# Fitting a minibinder to a DUF4178 domain-containing protein

A surface that mixes aromatic rings with acidic side chains poses a chemical problem: a binder must cover the rings while leaving nearby charges with water or a suitable partner. The target here, a DUF4178 domain-containing protein from Bacteroidota, offers such a surface to a helical minibinder of 91 residues.

Target sequence: MNTKHSSKIITKLNRDTKEGTIKWEVNRNKPSSLSGSEVLTDNVYTCKVLDKQFRLFKYQSKFYYDEGVYEWTDNFRLEFVDGWGNSEWAFPDNIAIYDLYETVRFKTSNIESFIDKF

Starting binder: MITEEEYLEKKRLLLIHKFHYNRMSQGIKRSRGATEEEREAYLSAVAAGKPLPEEILSEMSEEERESYEFFYNNREELKEIIRQIKEYEAQ

Predicted complex (target, then binder):
Amino acid sequence: MNTKHSSKIITKLNRDTKEGTIKWEVNRNKPSSLSGSEVLTDNVYTCKVLDKQFRLFKYQSKFYYDEGVYEWTDNFRLEFVDGWGNSEWAFPDNIAIYDLYETVRFKTSNIESFIDKF
Amino acid sequence: MITEEEYLEKKRLLLIHKFHYNRMSQGIKRSRGATEEEREAYLSAVAAGKPLPEEILSEMSEEERESYEFFYNNREELKEIIRQIKEYEAQ
Repeated sequence: MNTKHSSKIITKLNRDTKEGTIKWEVNRNKPSSLSGSEVLTDNVYTCKVLDKQFRLFKYQSKFYYDEGVYEWTDNFRLEFVDGWGNSEWAFPDNIAIYDLYETVRFKTSNIESFIDKF
Repeated sequence: MITEEEYLEKKRLLLIHKFHYNRMSQGIKRSRGATEEEREAYLSAVAAGKPLPEEILSEMSEEERESYEFFYNNREELKEIIRQIKEYEAQ
């Protein structure tokens, strides 16, 4: 899958999430695709589109920017998941995944409901 | 000191560098025989200006190699971006 295809899928997922045509489920199950050096930091989101399950989450990993100098930084991953919870394929890192994550987080949070009641 | 608008742009540029770093890191992880410690050592060395060995580069995809080249060649820009962000956030 090339970069243009990946970006189109991510952008469409974001639009459909904003419009409410895709519903994301929330859990805290550590994705099996996280390595020992990667730390899950927030909710894990899943949705099903065209018989494919997507998994979207935020994690932290070390970001080295000089010899022996690093900081823990936020990262975002979108992946296809099989029926066993294993990653079938991970989308290449893309700024659009961050945008999607923020949309999904807002739509699945109590913030929108809270604002509507005030 | 940078402005708030410049700060937000620097934060965006940092994300681009992180994407290339992460793609490069994925390519290193697929190298046979590399432990987690070895992968971190390679990432630290690249950040210091030491190129990846050919045996790792030969196993990378084209996209992963392009990300390595971006990260490697823009190391000084990245350090300046980080310095500017930290200076802004400390005020």

All structures are computed, and every verdict on binding is a prediction from a modeled interface rather than a measurement. Each round makes substitutions in the reference, the best design up to that point.

## The aromatic strand and the Asp93 loop

Problem 1. What happens when the binder's Lys18 changes to Arg and Lys29 to Asn, both in helix 1?

Solution. The variant outperforms the start in silico and becomes the reference. Arg18 still lies against target Phe63 and Thr73, and adds a hydrogen bond to the Asp74 backbone. Asn29 only grazes the target, and binder Glu36 loses a hydrogen bond to target Ser37. Arginine's longer reach may help, but neither substitution is tested alone.

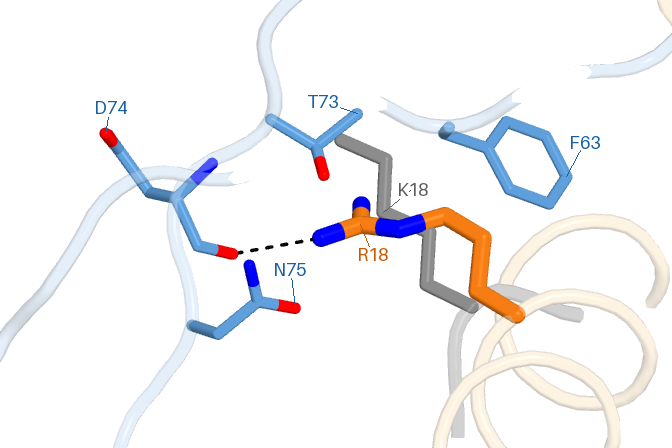
Lys18 to Arg near Phe63, Thr73 and Asp74, with the old side chain gray, the new one orange and target residues blue. Dashes in these pictures mark polar contacts in a single prediction; a bond that most other predictions lack is treated as absent in the text.

Problem 2. How does the binder fare with Ala45 to Gly in helix 2 and Lys79 to Arg in helix 4?

Solution. It outperforms the reference in silico, and both substitutions carry forward. Arg79 keeps the salt bridge to target Asp66 and adds packing and a backbone hydrogen bond with Tyr65. Position 45 has no lasting contact either way. The broad guanidinium group may contribute, though the pairing leaves credit unassigned.

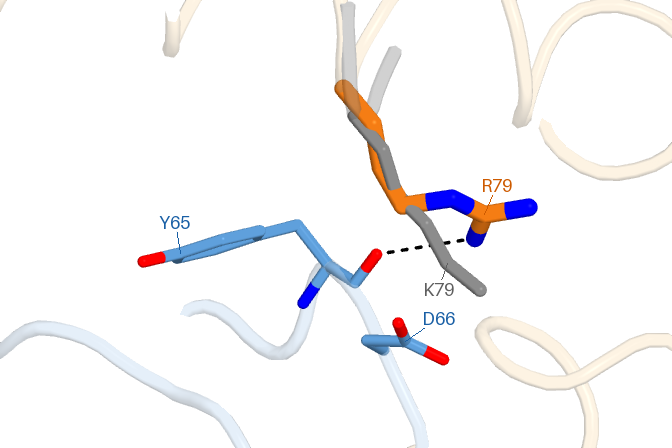
Lys79 to Arg beside target Tyr65 and Asp66.

Problem 3. What follows from Tyr21 to Trp in helix 1 with Arg39 to Thr in helix 2?

Solution. This design underperforms in silico by a wide margin and is dropped. Tyr21 hydrogen-bonds to the backbone of target Lys62 and Tyr64 and nestles against Phe63 and Tyr64; Trp keeps only Phe63. Thr39 loses a faint touch on target Ser35, and contacts with Pro92 and Ile95 also disappear. The bulkier ring, lacking a hydroxyl, is the likely but unisolated cause.

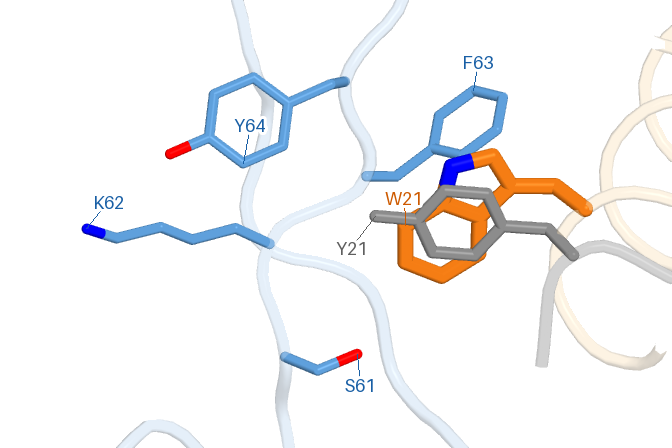
Tyr21 to Trp beside target Lys62, Phe63 and Tyr64.

Problem 4. What does Arg23 to Asn, in helix 1, do alone?

Solution. Asn23 outperforms Arg23 in silico and joins the reference. Arginine rests against target Pro92 and Asp93, whereas asparagine hydrogen-bonds to the Asp93 backbone. A shorter, neutral side chain may sit more comfortably beside this loop, even though the loop is acidic.

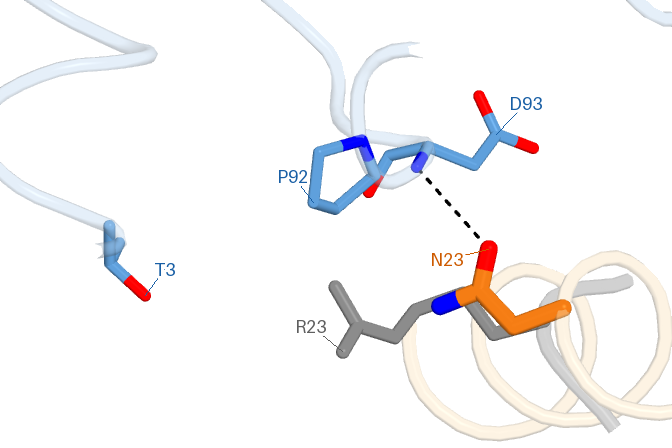
Arg23 to Asn near target Pro92 and Asp93.

## Helix 2 and the surrounding contacts

Problem 5. How does Phe19 to His in helix 1, plus Ala47 to Met in helix 2, compare?

Solution. The pair underperforms in silico and is discarded. His19 hydrogen-bonds to the target's Asp93 backbone but gives up phenylalanine's contacts with Asn94 and Ile95. Met47 loses target Tyr64, and binder Arg79 loses its packing and backbone bond, although Lys50 gains a salt bridge to target Glu67. Crowding by methionine or the polarity of histidine could be responsible.

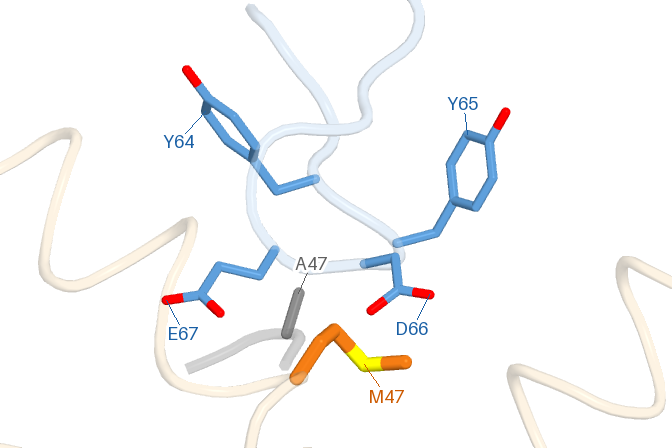
Ala47 to Met beside target Tyr64, Tyr65 and Asp66.

Problem 6. What comes of Glu36 to Leu and Ala48 to Asn, both in helix 2?

Solution. The design ties in silico, so the reference stays. Leu36 touches target Gly36 and Ser37 but cannot keep glutamate's hydrogen bonds to their backbone. Asn48 adds a hydrogen bond to target Glu67. These effects may cancel, or both may be small.

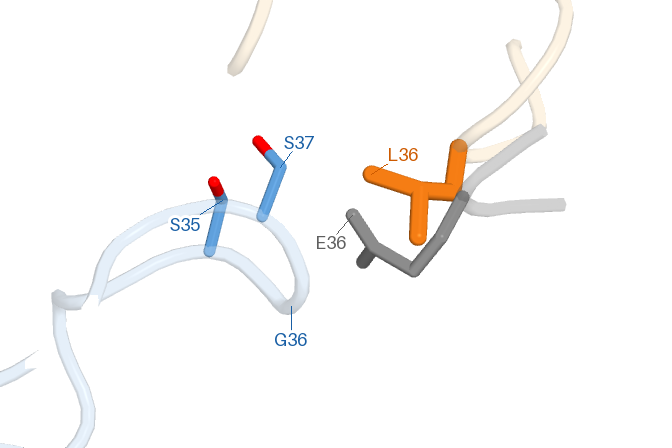
Glu36 to Leu at target Ser35, Gly36 and Ser37.

Problem 7. Does Glu40 to Asn, in helix 2, change the prediction?

Solution. Performance in silico is level, and Glu40 is retained. A salt bridge with target Lys62 gives way to a hydrogen bond with Ser37, suggesting that the charge pair is replaceable.

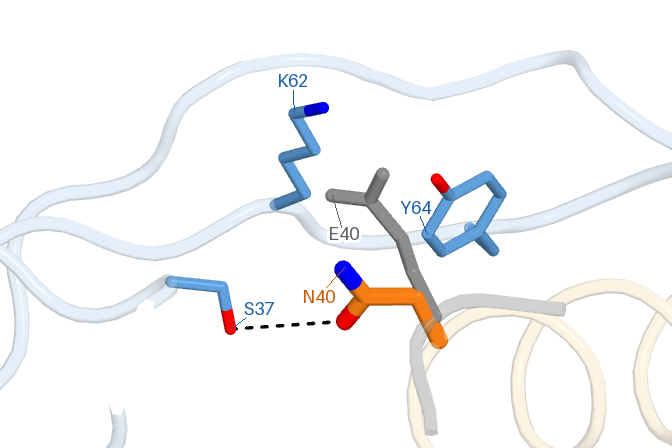
Glu40 to Asn near target Ser37, Lys62 and Tyr64.

## Around the target's Phe63 to Asp66

Problem 8. What results from Phe71 to Tyr and Ile82 to Ala in helix 4?

Solution. The variant matches the reference in silico and is not adopted. Tyr71 trades contact with target Phe63 for a hydrogen bond to the Tyr64 backbone, while binder Tyr21 loses its own bond to that backbone. Ala82 still meets target Tyr65. The hydrogen bonding seems to be redistributed without net gain.

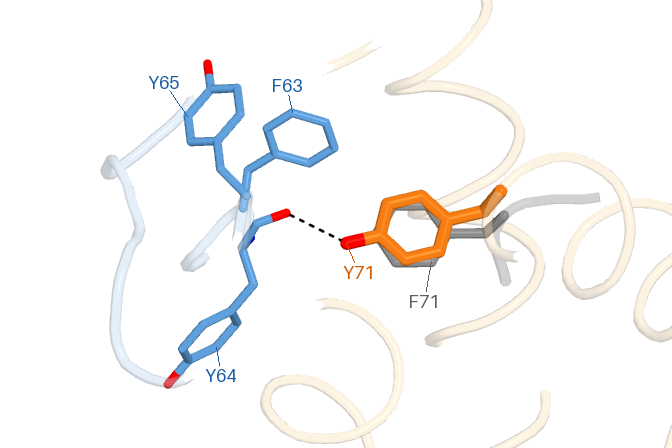
Phe71 to Tyr near target Phe63, Tyr64 and Tyr65.

Problem 9. How do Leu43 to Ile and Ala47 to Thr in helix 2 fare?

Solution. They make no clear difference in silico and are left out. Position 43 still only brushes target Tyr64. Thr47 preserves alanine's contacts with Tyr64, Tyr65 and Asp66 and hydrogen-bonds to the Asp66 backbone, while binder Phe71 slips off target Phe63. A modest side chain apparently fits at 47.

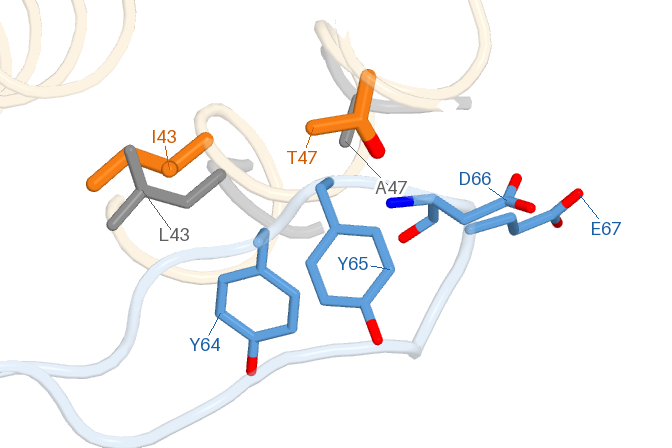
Ala47 to Thr and Leu43 to Ile, with target Tyr64, Tyr65 and Asp66.

Problem 10. What about Ala47 to Gly in helix 2 with Ile82 to Phe in helix 4?

Solution. Again the result in silico is a draw, and the reference stands. Gly47 gives up most of alanine's packing, while Phe82 extends from target Tyr65 to Phe63 and Glu71. The larger ring may compensate for the missing methyl group.

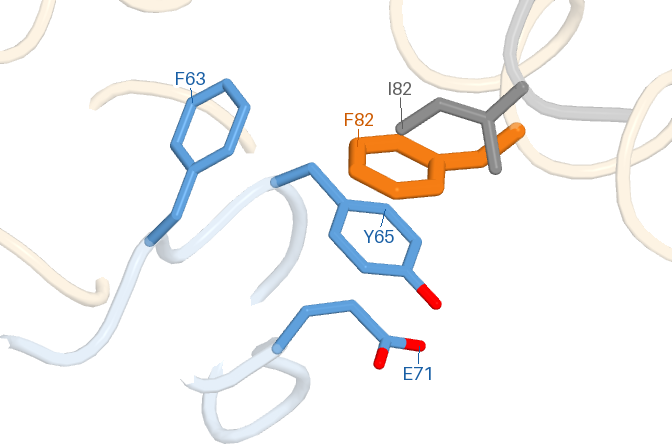
Ile82 to Phe among target Phe63, Tyr65 and Glu71.

Problem 11. What is the effect of Ser44 to Pro in helix 2 and Arg79 to Glu in helix 4?

Solution. This pair performs on a par with the reference in silico and is not kept. Pro44 stays against target Tyr64 but loses serine's hydrogen bond to the Gly68 backbone. Glu79 abandons arginine's contacts and brings a negative charge close to target Asp66. The contacts do not explain the tie, which cautions against crediting round 2 to arginine's bonds.

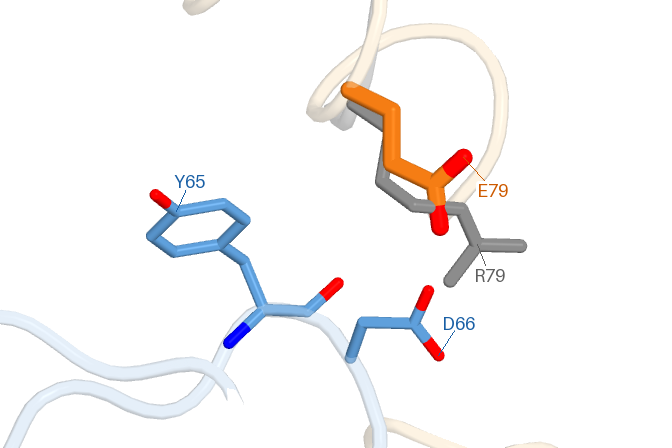
Arg79 to Glu near target Tyr65 and Asp66.

## From the Asp93 loop to the aromatic rings

Problem 12. How does Phe19 to Met, in helix 1, perform?

Solution. Methionine holds even in silico, and Phe19 stays. Met19 still touches target Asp93 and Asn94 but misses Ile95. Neither that contact nor an aromatic ring seems essential, so losing Ile95 is unlikely to explain round 5 by itself.

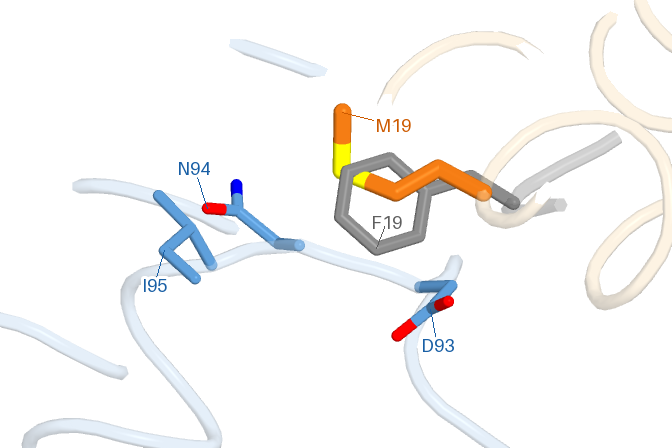
Phe19 to Met beside target Asp93, Asn94 and Ile95.

Problem 13. What happens with Phe71 to Val in helix 4?

Solution. In silico the two are comparable, so the reference is unchanged. Valine loses the contact with target Phe63, while binder Glu63 picks up target Pro92. Other binder residues around the Phe63 ring may cover it well enough.

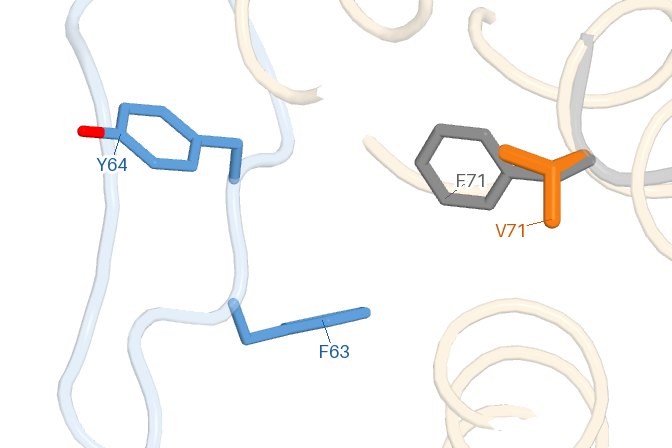
Phe71 to Val near target Phe63 and Tyr64.

Problem 14. Where do Asn22 to Asp in helix 1 and Leu78 to Ile in helix 4 leave the design?

Solution. It underperforms in silico, and both are rejected. Asn22 hydrogen-bonds to target Asn75 and Asp93. Aspartate, lacking the amide donor, bonds to Tyr59 instead and sets its charge beside Asp93. Ile78 keeps target Phe63 but loses Tyr65. Repulsion, reduced packing or both could account for the decline.

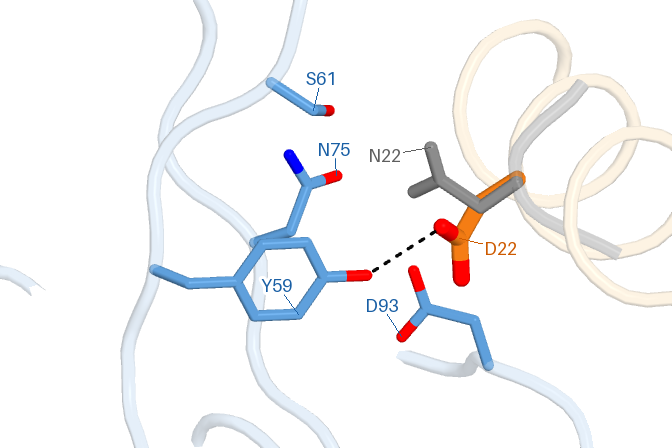
Asn22 to Asp among target Tyr59, Asn75 and Asp93.

Problem 15. What does Ala47 to Ser, in helix 2, do alone?

Solution. Serine neither outperforms nor underperforms alanine in silico, and Ala47 remains. It preserves the packing against target Tyr64, Tyr65 and Asp66 and, like threonine, bonds to the Asp66 backbone. That bond may only repay the cost of taking a hydroxyl out of water.

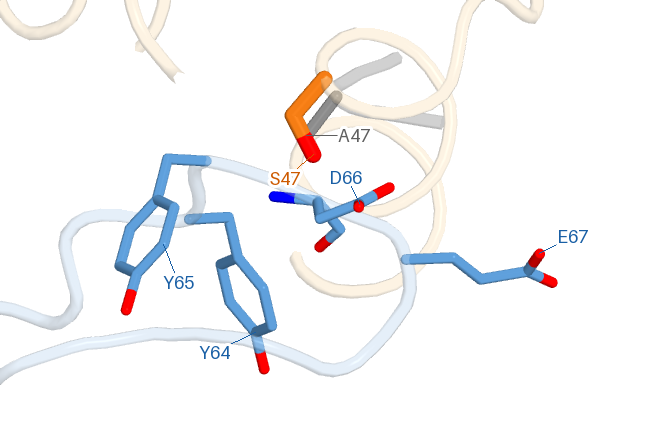
Ala47 to Ser beside target Tyr64, Tyr65 and Asp66.

## The Ser35 to Glu38 loop and its neighbors

Problem 16. How do Glu36 to Gln and Ser44 to Phe in helix 2 compare?

Solution. The outcome in silico is essentially unchanged, and neither carries forward. Gln36 touches target Gly36 but loses the backbone hydrogen bonds. Phe44 lies against target Tyr64 and Gly68 without serine's bond. Together with rounds 6 and 11, this suggests that both positions are permissive.

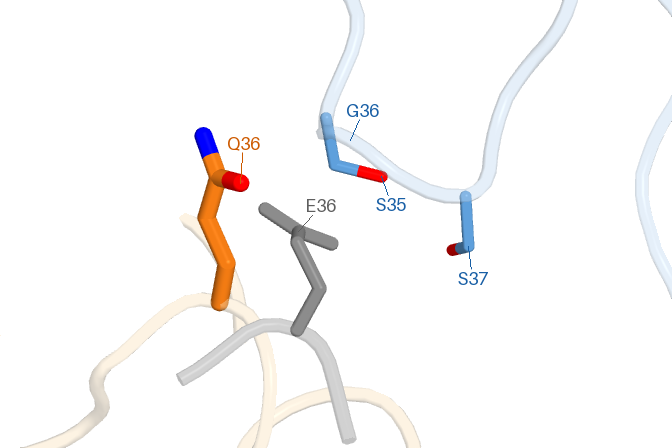
Glu36 to Gln at target Ser35, Gly36 and Ser37.

Problem 17. What follows from Asn23 to Ala and Ser25 to Asn in helix 1?

Solution. The variant keeps pace in silico without displacing the reference. Ala23 loses the bond to the target's Asp93 backbone, and position 25 still only skims Glu38. The gain in round 4 may therefore owe more to removing arginine than to asparagine's hydrogen bond.

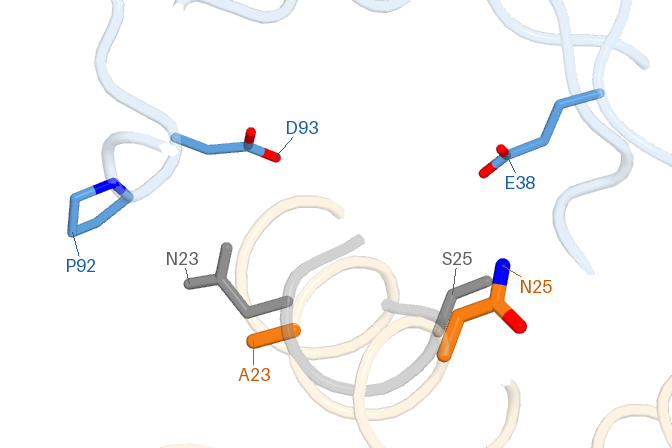
Asn23 to Ala and Ser25 to Asn, with target Glu38, Pro92 and Asp93.

Problem 18. What results from Glu40 to Ser in helix 2 and Phe71 to Leu in helix 4?

Solution. The designs are about equal in silico, and the reference holds. Ser40 forfeits the salt bridge to target Lys62, and Leu71 leaves Phe63. As in rounds 7 and 13, both contacts appear dispensable.

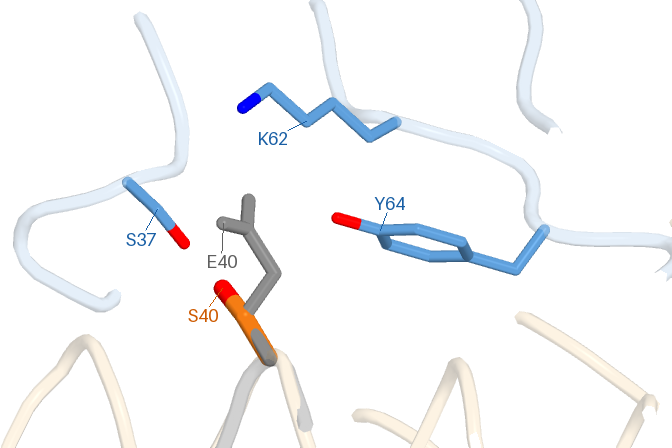
Glu40 to Ser near target Ser37, Lys62 and Tyr64.

## What the target asks of a binder

The best design comes from round 4 and carries Lys18 to Arg, Arg23 to Asn, Lys29 to Asn, Ala45 to Gly and Lys79 to Arg. It greatly outperforms the start in silico, with a confidently predicted interface.

Final binder: MITEEEYLEKKRLLLIHRFHYNNMSQGINRSRGATEEEREAYLSGVAAGKPLPEEILSEMSEEERESYEFFYNNREELREIIRQIKEYEAQ

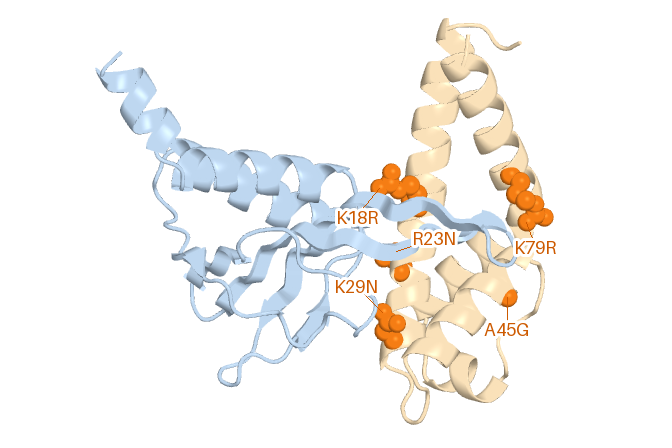
The final complex, with the target pale blue, the binder pale orange and side chains that differ from the start as orange spheres.

The predictions favor a binder that covers the target's Phe63, Tyr64 and Tyr65 while hydrogen-bonding to exposed backbone. On the binder, that points to Tyr21 for both ring and hydroxyl, Leu78 against the target's rings, and a small residue at 47. Arg18 and Arg79 each arrive in an improving pair, although position 79 also tolerates glutamate alongside Pro44.

Beside the target's Asp93, the predictions favor a neutral amide at binder position 22, a short neutral residue at 23, and Phe or Met at 19. Positions 36, 40, 44, 71 and 82 accept varied side chains, and extra hydrogen bonds do not reliably help.

The combinations to avoid, with blame unresolved within each, are Trp21 with Thr39 above all, then His19 with Met47 and Asp22 with Ile78.